The target was a winged helix-turn-helix transcriptional regulator from a Paracoccaceae bacterium.

Target sequence: MKDFLDPLTGGPLNQALTFRLGRLHAKVIALAARLLEQTAGITMQQWRIFYLIDACGPVTAAEIQRNMDVDKALISRTVRRLIDEGLLASTPSKTDGRAQVLDFTAQGRAVMEKARPIMRARQEHIRAAFSDTEREQLVELMLRFEQAVDTFEVPGDRPGAAITGDPT

Starting minibinder sequence: MSFVERVIERVRRRFSFATESNRRAFRRFRRAAERIAGDGGLSDEERRRRVRKALRKLFAMSGGPDDSDVDEIIRKSA

Here is the predicted structure of the unmutated complex.
């Protein structure tokens, strides 16, 4: 996809940034997915659930859904697969007996521990491409980008009824 | 500034406060960190370990599943 110059609004630089961010995300996810498959036979989504449980302790599916910005159906399917494969167990919550909490089985913990070193090495390798100052600047700029996205308001009027990429 | 105050400030600089979810998550982290700072019975090593645990929880809930960022914040704040 080619960028087009917009001399009045900061044009293709803005479009190039959005395009580059999408490609960067895809590359980061593809590397992580390959490493996880090779070391532990799990997916990136399964890894994210494992990390959440490791950091927070037992969690409900609702807590996973609220803390992972992904589709509820994907979370439900991923959790079901992890239980079926014997990597997670579901037990009643001690605080709310109606809620089911998810935690590692011994096998699930072992799988996570197989993946942990390469996932840490991957992140340290990526971080080493930058100085401390450059990493701080990158984080600041990414937050500013996010704020610009979050605060955009349609000037005075809404575009047509359907905007490209209408969320469903 | 104390160790805990430096951690809180570095986290604040990393967070977008545009959503109520992020504001609530940061408030929970800040309260936990302040309780840890106020516990005079903790050694410096134990305090750092507990703040690290609280920070891991915050980053896990915000979709940042990597301890490298957590460890950098702790190291730079120590």
């Amino acid at each position: 996809m080619k960028d087009f110059l917009d001399p009045l609004t900061g044009g293709p630089l803005n479009q190039a940034l959005t395009f580059r961010l999408g490609r960067l995300h895809a590359k980061v996810i593809a590397l992580a997915a390959r490493l996880l498959e090779q070391t532990a036979g799990i997916t990136m989504q399964q890894w994210r659930i494992f990390y959440l449980i490791d950091a927070c302790g037992p969690v409900t599916a609702a807590e996973i859904q609220r803390n992972m910005d992904v589709d509820k159906a994907l979370i439900s399917r991923t959790v079901r697969r992890l239980i079926d494969e014997g990597l997670l167990a579901s037990t009643p919550s001690k605080t709310d007996g109606r809620a089911q909490v998810l935690d590692f089985t011994a096998q699930g913990r072992a799988v996570m521990e197989k993946a942990r070193p390469i996932m840490r090495a991957r992140q340290e390798h990526i971080r080493a491409a930058f100085s401390d100052t450059e990493r701080e600047q990158l984080v600041e700029l990414m937050l500013r980008f996010e704020q610009a996205v979050d605060t955009f308001e349609v000037p005075g009027d809404r575009p047509g009824a359907a905007i490209t990429g209408d969320p469903t | 500034m104390s160790f805990v105050e430096r951690v809180i400030e570095r986290v604040r600089r990393r967070f977008s406060f545009a959503t109520e979810s992020n504001r609530r998550a940061f408030r929970r982290f800040r309260r936990a960190a302040e309780r840890i700072a106020g516990d005079g019975g903790l050694s410096d090593e134990e305090r750092r370990r507990r703040v690290r645990k609280a920070l891991r929880k915050l980053f896990a809930m915000s979709g940042g599943p990597d301890d490298s960022d957590v460890d950098e914040i702790i190291r730079k704040s120590a």

All structures and binding effects described here were computed, not measured.

## Step 1: R13K, R14A and P65R

With R13K, R14A and P65R together, the binder ranked far worse than the starting sequence. Arg13 and Arg14, in its first helix, had grazed target Leu143 and rested against target Val139, respectively, while loop residue Pro65 lay against target Tyr51. The variant could not be placed reliably on the target, and no single mutation could be blamed.

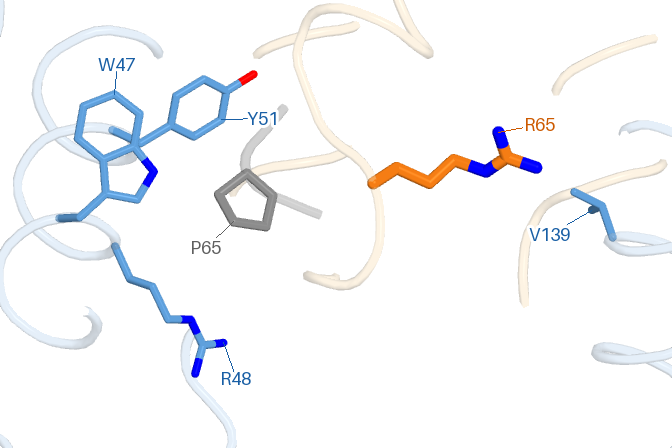
P65R overlaid on the parent pose near target Trp47, Arg48, Tyr51 and Val139, with the old side chain gray, the new one orange and target residues blue. The close-ups each come from a single predicted structure, whose polar contacts are dashed; the description keeps to bonds found in a majority of the models.

## Step 2: E72M

E72M sharply decreased predicted affinity. Glu72, in the binder's fourth helix, had formed salt bridges with target Arg127 and Arg135, although it also sat near the like-charged Asp132. Methionine offers similar length without the charge, and no convincing complex emerged, suggesting that the two arginines favored an acidic partner.

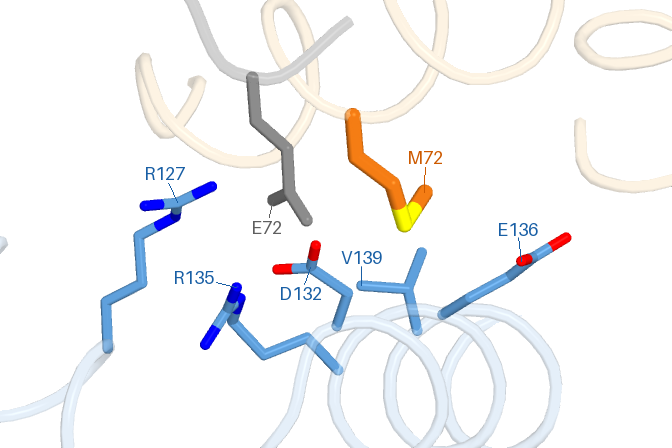
E72M beside target Arg127, Asp132 and Arg135.

## Step 3: R13Q, R14G and A60N

The combination of R13Q, R14G and A60N ranked far below the parent sequence. Ala60, in the binder's third helix, had nestled against target Tyr51 and Leu52. A larger, polar asparagine may have fitted poorly there, and glycine may have loosened the first helix, but the variant had no dependable binding mode in which to examine either idea.

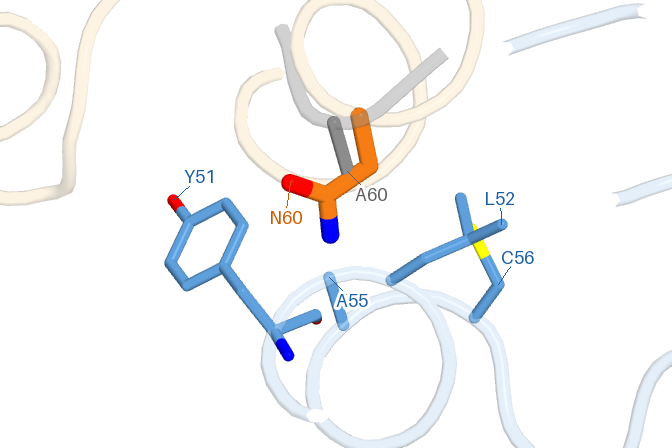
A60N overlaid on the parent pose near target Tyr51, Leu52, Ala55 and Cys56.

## Step 4: D66A, S68D and D71N

Predicted affinity fell steeply with D66A, S68D and D71N. Binder loop residue Asp66 had paired with target Arg122. In the fourth helix, Ser68 had hydrogen-bonded to target Arg120 and Glu124, and Asp71 had paired with Arg120. The mutations removed two salt-bridging charges and put an acid where Glu124 might repel it. The complex became uncertain, and their separate effects were unresolved.

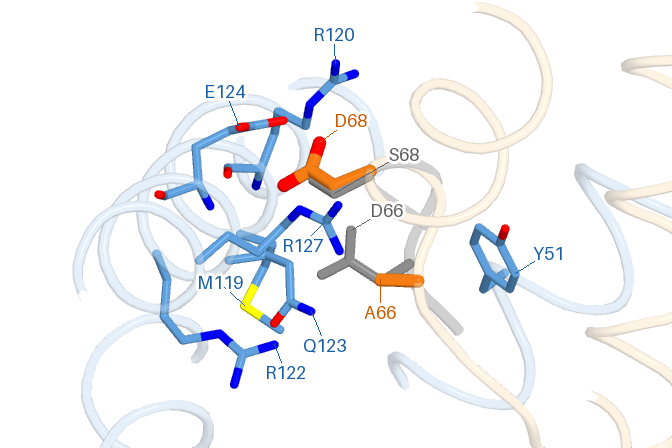
D66A and S68D overlaid on the parent pose near target Arg120, Arg122, Gln123 and Glu124.

## Step 5: E72V

E72V was expected to reduce affinity greatly. Valine is short, branched and uncharged, so it could not replace the binder's salt bridges to target Arg127 and Arg135, and the model found no secure placement. Two differently shaped hydrophobic residues had now fared badly here, which pointed to the lost carboxylate as the common cause.

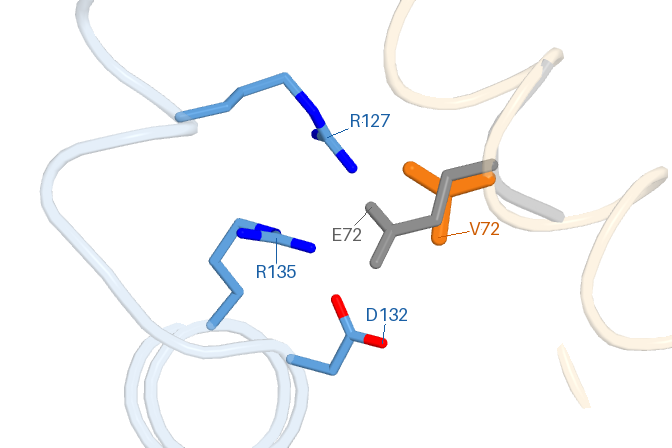
E72V overlaid on the parent pose near target Arg127, Asp132 and Arg135.

## Step 6: R14H

R14H left the ranking essentially unchanged, and the starting sequence remained the parent. Histidine rested against target Val139 just as the binder's arginine had. This contact apparently needed some side-chain bulk more than it needed a full positive charge.

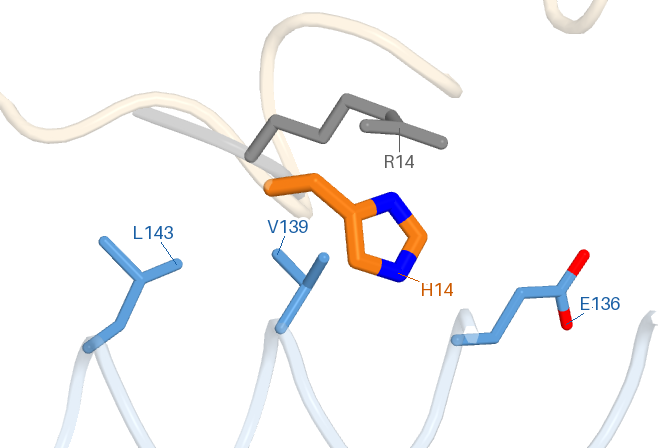
R14H beside target Glu136, Val139 and Leu143.

## Step 7: M61K

A large decrease in predicted affinity followed M61K. Met61, in the binder's third helix, had lain against target Cys56 and Asn67. Lysine is also long and flexible, but its charged tip is costly to shield from water, and neither neighbor offered an opposite charge. That may explain why the variant had no trustworthy docked position.

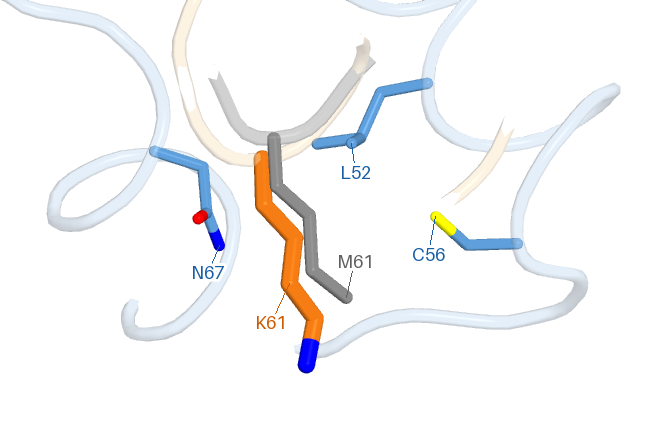
M61K overlaid on the parent pose near target Leu52, Cys56 and Asn67.

## Step 8: R14V, D66I and S68F

Introducing R14V, D66I and S68F gave a design that ranked worse. Binder Val14 still touched target Val139, and Phe68 now reached it too. Ile66 and Phe68 each made a backbone hydrogen bond with target Gln123, but the salt bridge to Arg122 and the hydrogen bonds to Arg120 and Glu124 disappeared. Binder Glu72 also stopped resting against Arg127. The added hydrophobic surface seemingly did not repay the lost polar contacts.

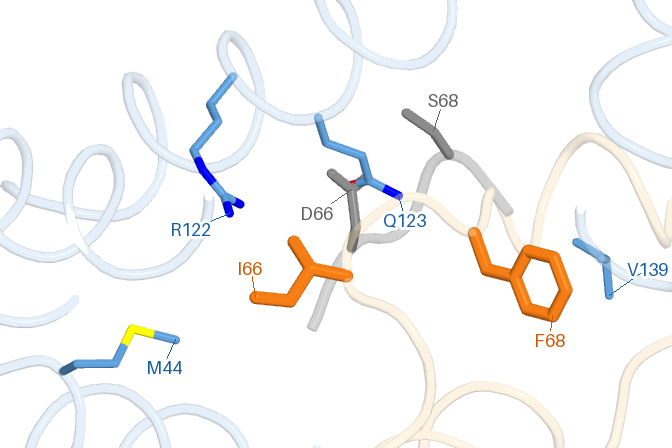
S68F and D66I, with the old binder overlaid on the new pose, near target Arg122, Gln123 and Val139.

## Step 9: R56Q

R56Q ranked far worse than the parent sequence. From the binder's third helix, Arg56 had formed a salt bridge with target Asp54 and leaned on Ala55. Neutral glutamine should have eased any repulsion from nearby target Arg116, yet the complex could no longer be modelled with confidence. The salt bridge was probably worth more than that repulsion cost.

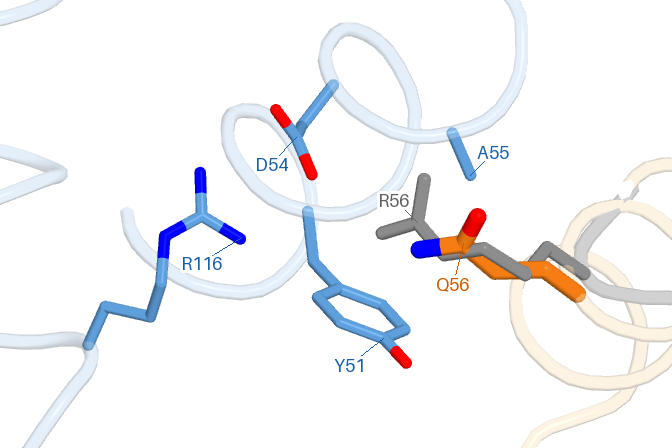
R56Q beside target Tyr51, Asp54, Ala55 and Arg116.

## Step 10: M61V

Predicted affinity decreased markedly with M61V, and again no reliable arrangement was found. Valine kept the binder position hydrophobic, but probably lacked methionine's reach toward target Cys56 and Asn67, and its branching is less comfortable in a helix. Taken with M61K, this suggested a need for both length and neutrality.

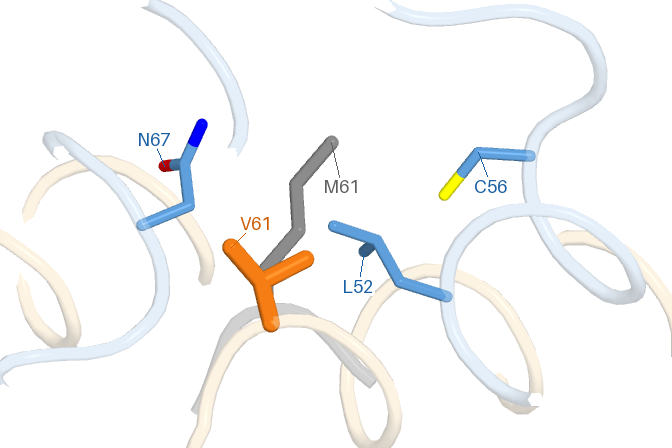
M61V beside target Leu52, Cys56 and Asn67.

## Step 11: R14L and D66S

R14L with D66S was expected to enhance affinity, and this variant became the parent sequence. Binder Leu14 kept the contact with target Val139, a natural match between two aliphatic side chains. Ser66 gave up the salt bridge to target Arg122 and only brushed Tyr51 and Gln123. That bridge was evidently dispensable in this combination, but the contacts did not clearly explain the gain, and neither mutation was tested alone.

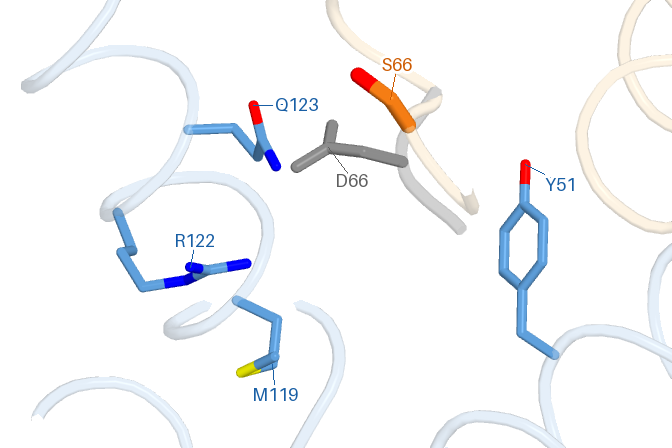
D66S beside target Tyr51, Met119, Arg122 and Gln123.

## Step 12: D71E

D71E decreased predicted affinity relative to the new parent sequence. Binder Asp71 had paired with target Arg120, whereas the longer glutamate held no persistent contact with the target. Binder Asp67 took over the pairing, and binder Arg75 gained a salt bridge to target Asp132, without making up the difference. Position 71 seemed to depend on where the carboxylate sat as well as on its charge.

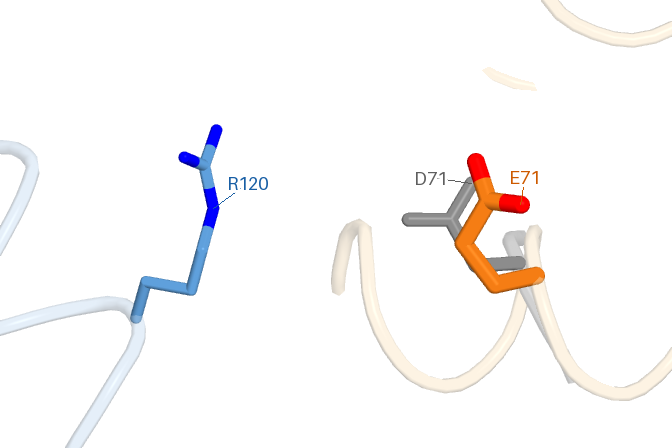
D71E beside target Arg120.

## Step 13: L14I and S16A

The pair L14I and S16A ranked much worse. Binder Ile14 still met target Val139, but alanine could not keep the hydrogen bond from loop residue Ser16 to target Glu146 and made only glancing contact. Binder Pro65 picked up a contact with target Trp47. Losing the hydroxyl was a plausible cause, though the different branching of isoleucine could also have contributed.

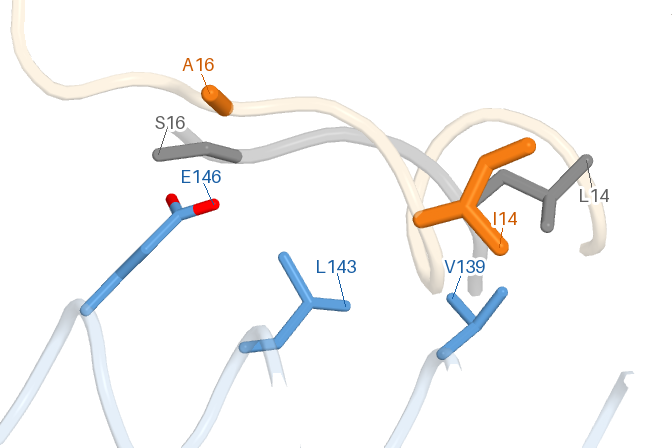
L14I and S16A beside target Val139, Leu143 and Glu146.

## Step 14: A60I

A60I was expected to reduce affinity substantially. Isoleucine retained alanine's contacts with target Tyr51 and Leu52 and also reached Asn67, but the binder shifted on the target. The site probably had room only for a small side chain, so extra bulk displaced the binder. That reading also fitted the earlier variant containing A60N.

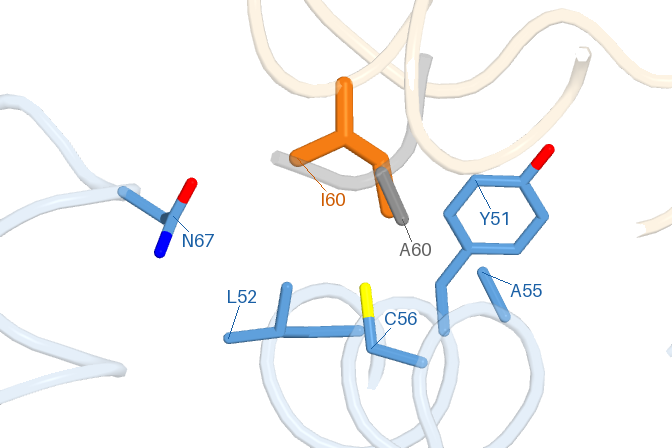
A60I beside target Tyr51, Leu52, Ala55, Cys56 and Asn67.

## Step 15: K76E

Reversing a charge with K76E brought a steep drop in predicted affinity. Lys76, near the end of the binder's fourth helix, had formed salt bridges with target Asp132 and Glu136, despite the proximity of Arg135. Glutamate would face two acids there, and the resulting repulsion may be why no credible complex was obtained.

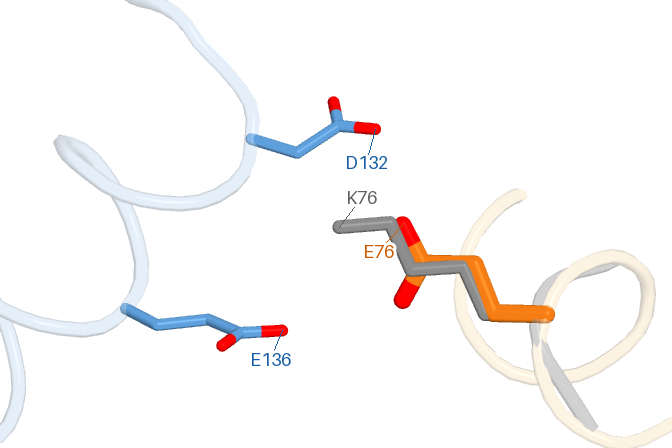
K76E overlaid on the parent pose near target Asp132 and Glu136.

## Step 16: P65E

Predicted affinity increased with P65E, which was carried forward. Proline had simply rested against target Tyr51. Glutamate kept that contact and added a hydrogen bond to Trp47, a salt bridge to Arg122 and a backbone hydrogen bond to Gln123. The binder loop thus regained an acidic partner for Arg122, absent since D66S. This single mutation showed the position's value, probably through those added polar contacts.

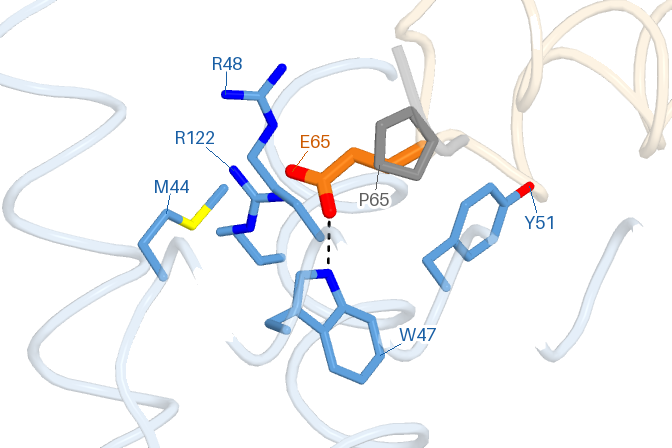
P65E beside target Met44, Trp47, Arg48, Tyr51 and Arg122.

## Step 17: A18R, N22E and K57R

A18R, N22E and K57R together ranked better than the parent sequence and were kept. Binder loop residue Ala18 had only skimmed target Asp150, whereas arginine lay along Gln147 and Asp150 and formed a salt bridge with the latter. In the second helix, Asn22 had made no lasting contact, and glutamate brought a like charge near target Glu146. Arg57, in the third helix, touched target Cys56 as lysine had.

Binder Glu65 also rearranged, leaving Tyr51 and Gln123 for contact with Met44 and a backbone hydrogen bond with Trp47, while Ser66 gained a backbone hydrogen bond with Tyr51. The Arg18 salt bridge was an appealing explanation for the gain, but no variant isolated it.

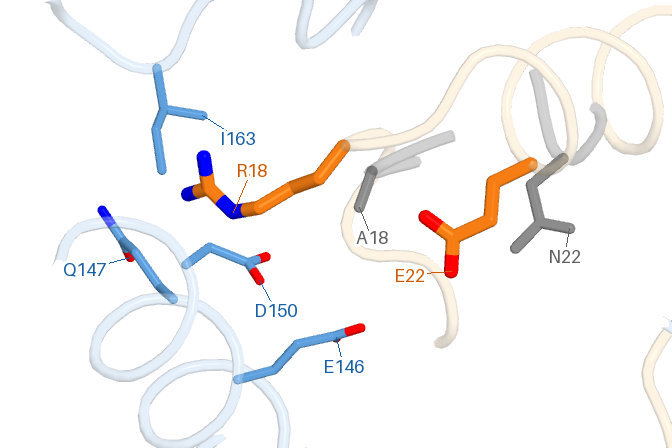
A18R and N22E beside target Glu146, Gln147 and Asp150.

## The resulting design

The best design carried R14L, A18R, N22E, K57R, P65E and D66S. It ranked far better than the start, and its interface was modelled with confidence.

Final sequence: MSFVERVIERVRRLFSFRTESERRAFRRFRRAAERIAGDGGLSDEERRRRVRKALRRLFAMSGGESDSDVDEIIRKSA

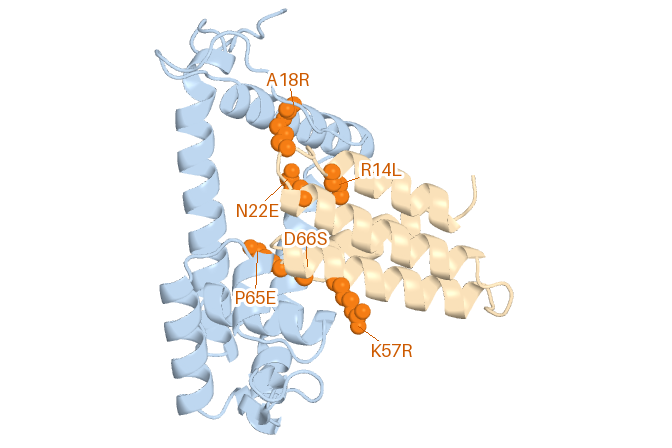
The final complex, with the target pale blue, the binder pale orange and side chains that differ from the start as orange spheres.

## What this target wants

The predictions favored a close fit along the binder's third helix: a small residue at 60 against target Tyr51 and Leu52, a long neutral one at 61 against Cys56 and Asn67, and arginine at 56 facing Asp54.

Around this, they favored matched charges. Binder Glu65, Asp69 and the short Asp71 paired with target Arg122, Arg127 and Arg120, respectively, and Lys76 paired with Asp132. Glutamate was preferred at 72, although the final model showed it resting against Arg127 without its original salt bridges. Support was less direct for leucine at 14 against target Val139, arginine at 18 facing Asp150, and serines at 16, 66 and 68, since these were changed only in combinations.

The predictions argued against bulk at 60, a charged or short side chain at 61, a longer acid at 71, neutralizing 56 or 72, and reversing the charge at 76. Additional contacts did not reliably raise predicted affinity when they came with a shifted binder or the loss of existing polar interactions.